Nanobody variants against a STAS-like domain-containing protein

The target was a STAS-like domain-containing protein from a Hyphomicrobiales bacterium.

Target sequence: MIRVLDIVPSADTTEQGLALLTHLLRGLRQEGDVVISFDGLRTATPSFVNASFVELLRDYPLEEIKRRVKVVKSTRLINEVIKERLFREAKLRAA

Starting nanobody, numbered sequentially along the chain: QVQLVESGGGLVQAGGSLRLSCAASGYIDHDYVMGWFRQAPGKEREGVAAMRIGGGFPLYADSVKGRFTISRDKGKNTVYLQMDSLKPEDTATYYCAAGRGFFRPSGYSQWGQGTQVTVSS

Co-folded model of the target and the binder:
């Protein structure tokens, strides 16, 4: 399990998102699911989400990300930013 | 369309250093990623380092983090891989690639012919 606050002090910047991306890519290159905890965070910016979750689309199709990346201890606001940004970018690449 | 030419491979003692170069010809979209991959005999091709052309943050495989450095020369359209503290397990054919992925070979549309790196103990 990856805890966001163990890697970065907040979910606000592109640089913070790139730090999380490194851990997500490491987890996805192994077998099994990648579990990400947002425990202690109430929000995440689009910049953070774009640089972390959305960048996964460079290596992984949306359906694999949905199946293998499990977000836990999150908020509705965080989940909505992740979903909106990720699905929007996946649609653009499919068009 | 881009053509890629690698150089800088060779034989080196363990603990030594090599610098690989990858010269790109033609136009490269700023959203493209240039990366280095390696393949040892009997193993799958694996991503080593990657960097977006348009102001990218470098990404590294765990096995090389802290020892290898990817960099770019904007003026020459060239990407480098500085390899320090080399180990026998770094022995492989190294490939430069360009595309829209990071570490998965399927995300890359252009490949160099490869350059051999051999690290002796």
């Amino acid at each position: 399990m990856i805890r966001v606050l163990d890697i970065v002090p907040s979910a606000d910047t592109t640089e913070q998102g790139l730090a999380l991306l490194t851990h997500l890519l490491r987890g996805l290159r192994q077998e099994g699911d990648v579990v990400i905890s947002f425990d202690g965070l109430r929000t995440a910016t689009p910049s953070f989400v774009n640089a972390s979750f959305v960048e996964l689309l460079r290596d992984y199709p949306l359906e694999e990300i949905k199946r293998r990346v499990k977000v836990v201890k999150s908020t509705r606001l965080i989940n909505e930013v992740i979903k909106e940004r990720l699905f929007r970018e996946a649609k653009l690449r499919a068009a | 369309q881009v053509q890629l030419v690698e150089s800088g491979g060779g034989l080196v003692q363990a603990g030594g250093s090599l610098r690989l170069s990858c010269a790109a010809s033609g136009y490269i979209d700023h959203d493209y990623v240039m990366g280095w991959f390696r393949q040892a005999p009997g193993k799958e091709r694996e991503g080593v380092a990657a960097m977006r052309i348009g102001g990218g943050f470098p990404l590294y495989a765990d096995s090389v983090k802290g020892r290898f450095t990817i960099s770019r020369d904007k003026g020459k359209n060239t990407v480098y891989l500085q390899m320090d503290s080399l180990k026998p397990e770094d022995t492989a054919t190294y490939y430069c690639a360009a595309g829209r992925g990071f570490f998965r070979p399927s995300g890359y549309s252009q490949w160099g012919q490869g350059t051999q790196v051999t690290v002796s103990s």

All structures and binding effects here were computed rather than measured, with each verdict resting on how a structure prediction model rated the interface.

Variant 1. Arg100Glu and Phe102Leu changed the nanobody's CDR3. Arg100 had made a backbone hydrogen bond to target Arg58, while Phe102 lay against target Leu21, Leu25, Glu55 and Arg58 and bonded through its backbone to Asp59. Predicted affinity decreased relative to the start. No reliable pose emerged, and neither swap could be blamed individually.

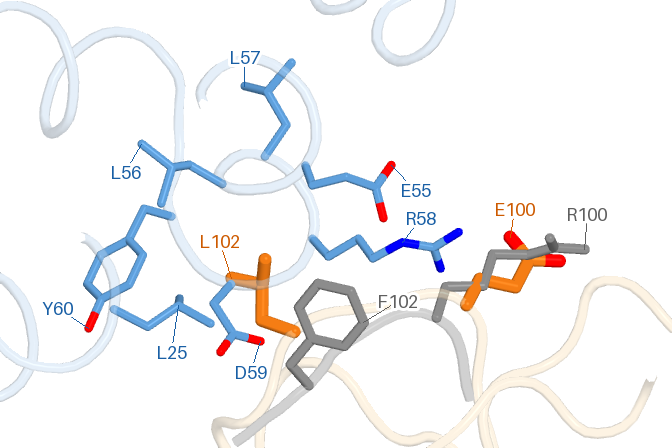
Phe102Leu and Arg100Glu are overlaid on the earlier pose near target Leu25, Glu55, Arg58 and Asp59, with old side chains gray, new ones orange and target residues blue. Only one of the repeated predictions is pictured each time, with dashes for its possible hydrogen bonds; the discussion ignores those that don't recur across predictions.

Variant 2. Gly107Lys added a long, positive side chain at a CDR3 position without lasting target contact. Predicted binding was reduced, and the nanobody's placement became uncertain. Contacts did not explain this, though the loop may need glycine's flexibility.

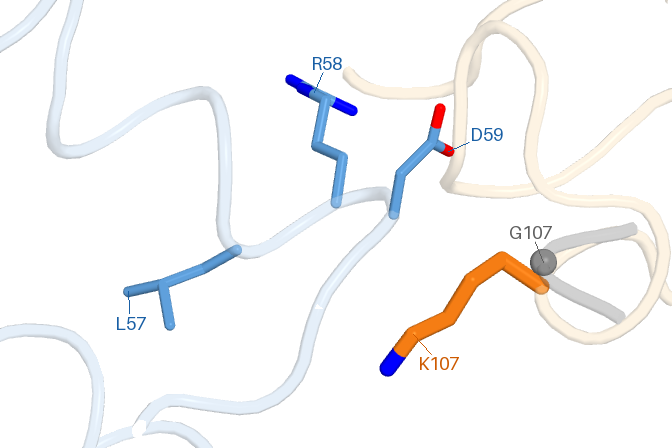
Gly107Lys is overlaid on the earlier pose beside target Leu57, Arg58 and Asp59.

Variant 3. Tyr32Ser in CDR1 and Gly55Tyr in CDR2 replaced residues that had no consistent target contact, and Phe102Leu shrank the ring lying on target Leu21 and Leu25. The modelled interaction got stronger, making this the current lead. Leu102 touched target Leu25, Arg58 and Asp59 but no longer Leu21 or Glu55, and nanobody Arg104 gained a backbone hydrogen bond to Asp59. Ser32 and Tyr55 made no steady contacts, leaving the source of the gain unclear.

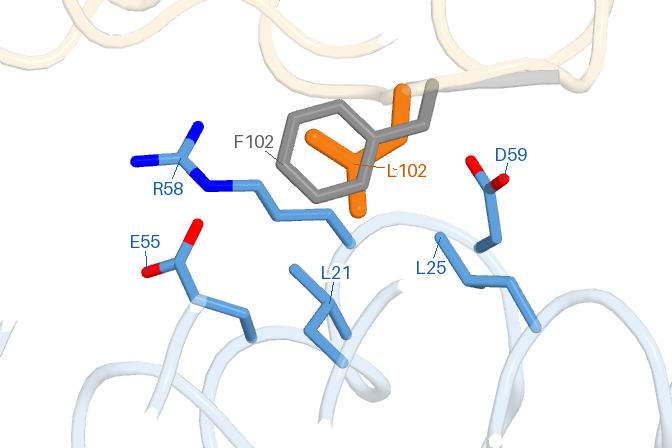
Phe102Leu is shown with target Leu21, Leu25, Glu55, Arg58 and Asp59.

Variant 4. Arg104Trp replaced a CDR3 arginine that hydrogen-bonded to target Asp59 and rested against Asp59 and Tyr60. Predicted affinity fell sharply, with no dependable pose. A rigid, neutral indole probably could not replace a flexible, positive side chain beside this acidic patch.

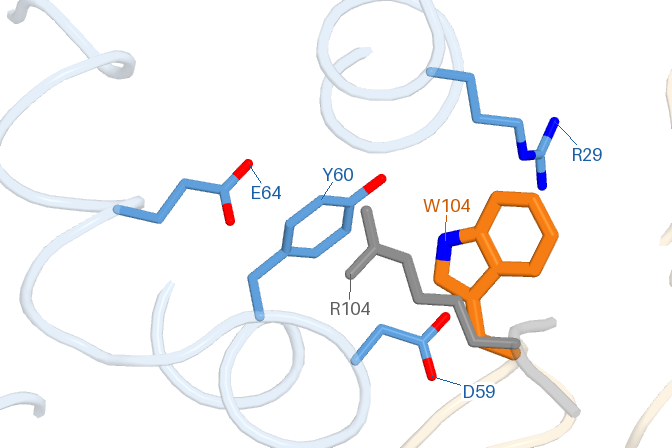
Arg104Trp is overlaid on the earlier pose near target Asp59, Tyr60 and Glu64.

Variant 5. Asp31Glu lengthened a CDR1 residue that held target Arg58 through a salt bridge and a backbone hydrogen bond, while Arg104Trp again replaced the arginine on target Asp59 and Tyr60. The pair was far inferior by the score and could not be placed reliably. Arg104Trp alone had done similar damage, so little was learned about Glu31.

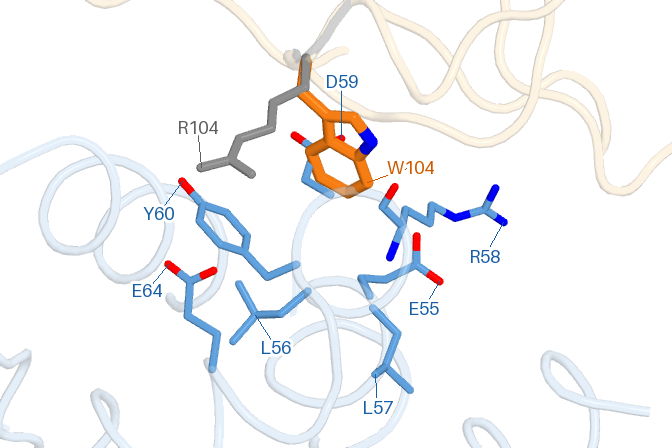
Arg104Trp is overlaid on the earlier pose among target Arg58, Asp59, Tyr60 and Glu64.

Variant 6. Arg100Glu alone reversed the charge of the residue whose backbone bonded to target Arg58. The swap was predicted to diminish binding. That bond survived, but Glu100 formed no salt bridge to Arg58, and nanobody Asp31 lost its own. The extra acid may have disturbed the existing pairing.

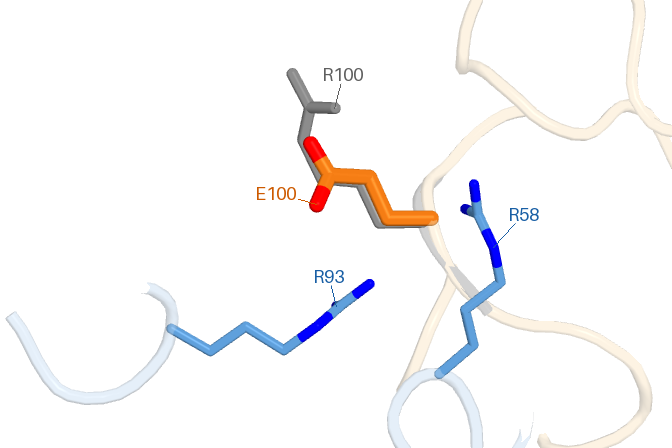
Arg100Glu is shown with target Arg58 and Arg93.

Variant 7. Phe103Asn put a small amide in place of a CDR3 ring that leaned on target Leu25 and Arg29, with its backbone bonded to Asp59. The modelled interaction got much weaker, and the pose was unresolved. Asparagine likely offered too little nonpolar surface to cover the leucine and the arginine's hydrocarbon stem.

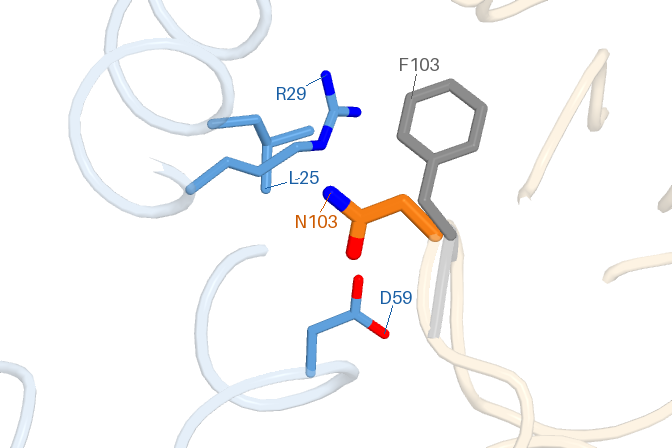
Phe103Asn is overlaid on the earlier pose near target Leu25, Arg29 and Asp59.

Variant 8. Val33Thr added a hydroxyl where CDR1 touched target Arg58, and Leu102Tyr returned a ring to the position contacting target Leu25, Arg58 and Asp59. Predicted affinity increased, and both swaps entered the current lead. Thr33 hydrogen-bonded to Arg58, while Tyr102 reached Leu21 and hydrogen-bonded to Glu55. Nanobody Gly47, Arg52 and Leu59 also gained contacts with target Arg29, Arg58 and Thr22, respectively. Either the polar partner for Arg58 or the larger ring could have helped.

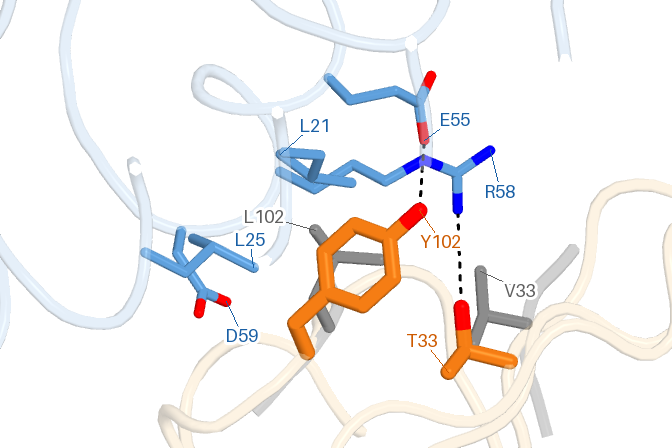
Leu102Tyr and Val33Thr are shown with target Leu21, Leu25, Glu55, Arg58 and Asp59.

Variant 9. Tyr102Phe removed only the hydroxyl that had bonded to target Glu55. Predicted binding was improved, and this became the current lead. Phe102 fitted against target Leu21, Leu25, Glu55, Arg58 and Asp59. Nanobody Leu59 shifted from Leu21 to Leu25, Phe103 left Leu25, and Arg100 no longer sat close to the like charge of Arg58. The hydrogen bond may not have repaid the cost of burying a hydroxyl between these helical residues.

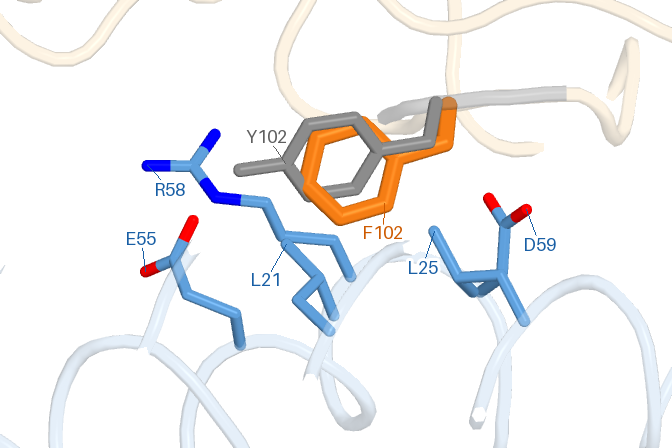
Tyr102Phe is shown with target Leu21, Leu25, Glu55, Arg58 and Asp59.

Variant 10. Leu59Gly deleted the CDR2 side chain covering target Thr22 and Leu25, and Arg100Lys kept a positive charge at the residue backbone-bonded to target Arg58. Predicted binding was greatly reduced, with no trustworthy pose. Losing the leucine's nonpolar cover was a plausible cause, but neither swap was tested alone.

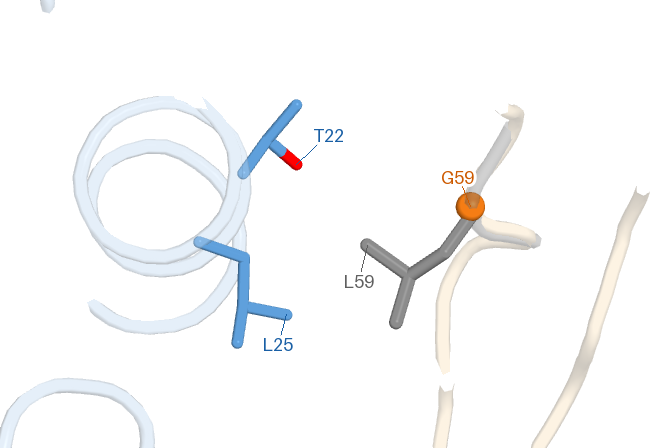
Leu59Gly is overlaid on the earlier pose beside target Thr22 and Leu25.

Variant 11. Arg100Glu, Phe102Leu and Gly107Lys together changed a backbone partner of target Arg58, the ring spanning target Leu21 to Asp59, and a glycine without steady contact. The variant proved far inferior by the score. Glu100 kept its backbone bond and Lys107 touched Asp59, but Leu102 lost Leu21 and Glu55. In CDR2, Tyr55 lost a contact it had by then formed with target Leu18, and Leu59 moved from target Thr22 and Leu25 to Leu21. The CDR3 changes seemed to loosen the neighbouring loop's packing too.

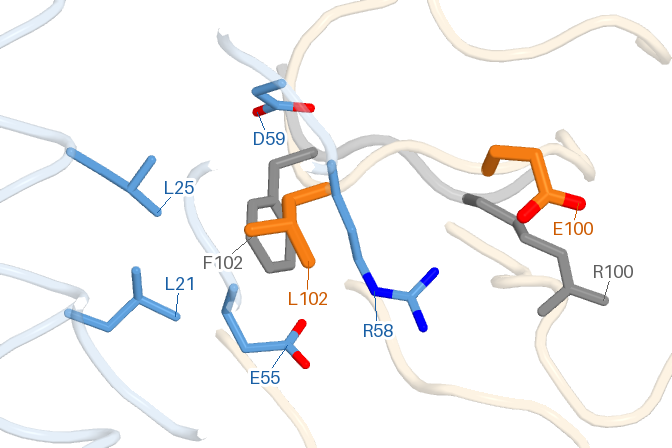
Phe102Leu and Arg100Glu are shown with target Leu21, Leu25, Glu55, Arg58 and Asp59.

Variant 12. Gly101Val, Phe102His and Phe103Leu altered consecutive CDR3 residues. The glycine had grazed target Arg58 and Asp59, Phe102 had covered target Leu21 and Leu25, and Phe103 had rested on target Arg29. Predicted affinity dropped steeply, and the pose was uncertain. Crowding from valine, histidine's polarity and the loss of the ring at 103 were all possible causes.

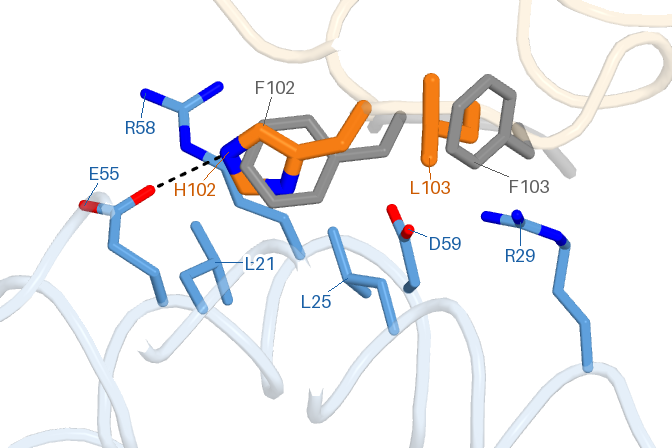
Phe102His and Phe103Leu are shown with target Leu21, Leu25, Arg29, Glu55, Arg58 and Asp59.

Variant 13. Arg100Glu, at the backbone contact with target Arg58, was paired with Phe103Leu, at the ring on target Arg29. The modelled interaction weakened greatly, leaving no credible placement. The drop exceeded that of Arg100Glu alone on an earlier lead, hinting that leucine was a poor substitute for the flat ring.

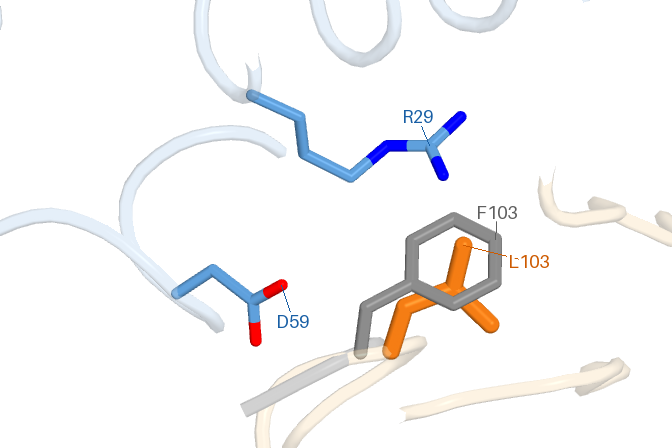
Phe103Leu is overlaid on the earlier pose near target Arg29 and Asp59.

Variant 14. Ile53Leu changed a CDR2 residue with no persistent target contact, and Arg100Glu again changed the backbone partner of target Arg58. Together they were predicted to diminish binding severely. Leu53 still made no steady contact and Glu100 kept its bond, so the contacts left the loss unexplained.

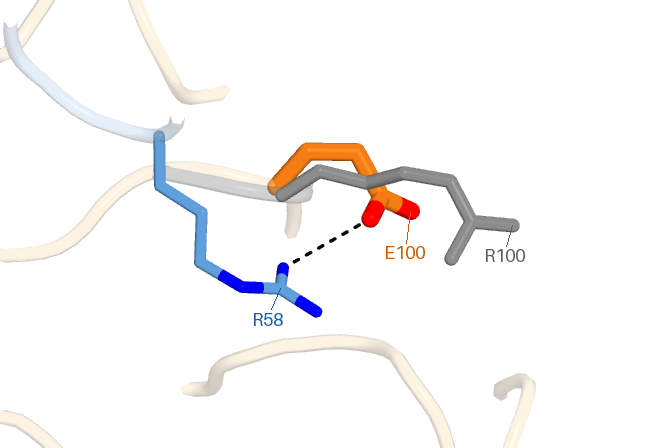
Arg100Glu is shown beside target Arg58.

Variant 15. Phe102Tyr and Phe103Leu changed the rings on target Leu21 and Leu25 and on target Arg29, respectively, while Gly107Lys replaced the noncontacting glycine. Predicted affinity decreased greatly. Tyr102 hydrogen-bonded to Glu55, Leu103 still touched Arg29, and Lys107 reached target Arg58 and Asp59. Tyr102 and Lys107 had each been disfavoured separately, so their costs may have accumulated despite the added contacts.

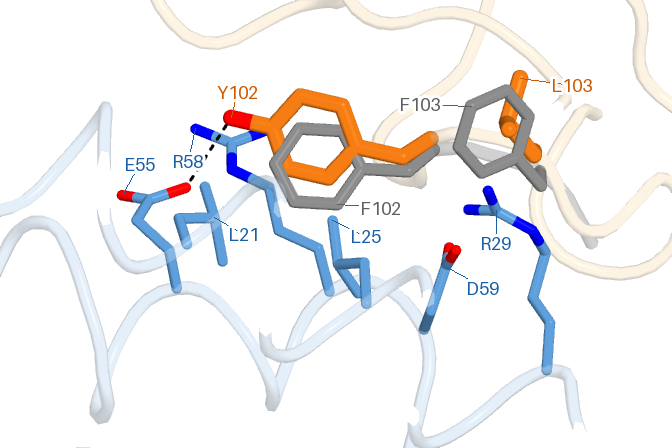
Phe102Tyr and Phe103Leu are shown with target Leu21, Leu25, Arg29, Glu55, Arg58 and Asp59.

Variant 16. Asp31Glu lengthened the acid paired with target Arg58, and Phe102Trp enlarged the ring on target Leu21 and Leu25. Arg104Asn shortened a side chain that touched target Asp59 and Tyr60 and formed a salt bridge with Glu64. The modelled interaction became much weaker. Glu31 kept its salt bridge and Trp102 hydrogen-bonded to target Glu55, but Asn104 reached neither Tyr60 nor Glu64. Nanobody Arg52, Tyr55 and Leu59 also lost their packing against target Arg58, Leu18 and Leu25, respectively. The missing charge and the bulkier ring may both have contributed.

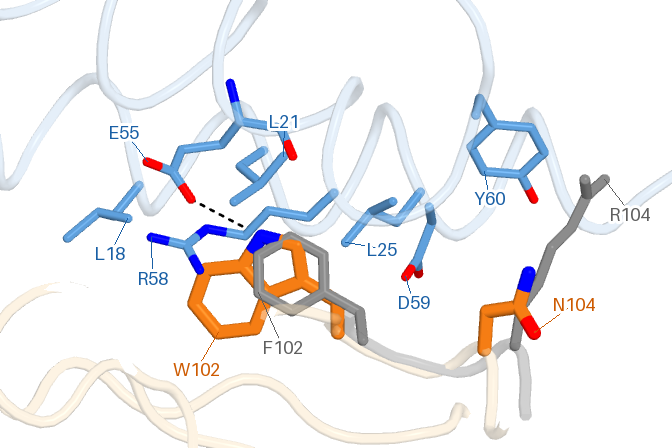
Phe102Trp and Arg104Asn are shown with target Leu18, Leu21, Leu25, Glu55, Arg58, Asp59 and Tyr60.

Variant 9 was the best design overall, with a confidently modelled interface and predicted binding far better than the start. It carried Tyr32Ser, Val33Thr and Gly55Tyr, with position 102 back at phenylalanine.

Final sequence: QVQLVESGGGLVQAGGSLRLSCAASGYIDHDSTMGWFRQAPGKEREGVAAMRIGYGFPLYADSVKGRFTISRDKGKNTVYLQMDSLKPEDTATYYCAAGRGFFRPSGYSQWGQGTQVTVSS

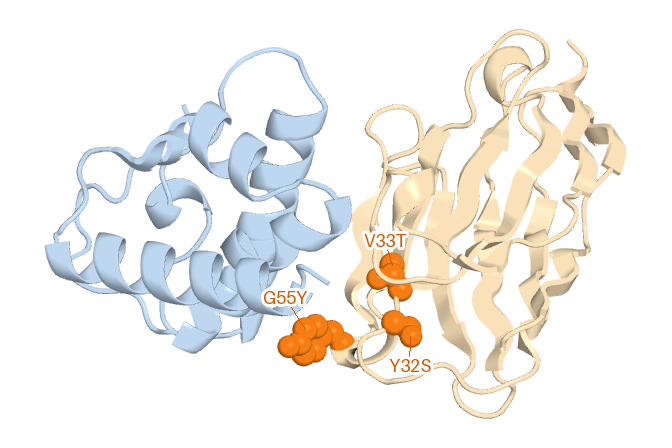
The final complex is shown with the target pale blue, the nanobody pale orange and the side chains that differ from the start as orange spheres.

The predictions favoured a binder that gripped target Arg58 and Asp59 with polar contacts and covered the neighbouring helical leucines. Nanobody Asp31 supplied an acid and Thr33 a hydroxyl for Arg58, while the backbone at 100, 102 and 103 bonded to Arg58 or Asp59. CDR3 did best with phenylalanine at 102 over target Leu21 and Leu25, another at 103 against target Arg29, and a long, positive Arg104 reaching target Asp59, Tyr60 and Glu64.

In CDR2, the best design laid Tyr55, Phe57 and Leu59 along target Thr14, Leu18, Thr22 and Leu25, though their individual worth was never isolated. Nanobody Arg52 and framework Asp62 formed salt bridges with target Glu55 and Arg26, respectively.

Single swaps argued against glutamate at 100, tyrosine at 102, asparagine at 103, tryptophan at 104 and lysine at 107. Glycine at 59 and leucine at 103 were also suspect, but appeared only in combinations. The predictions favoured keeping the phenylalanine pair and Arg104 over adding hydrogen bonds from 102 to target Glu55.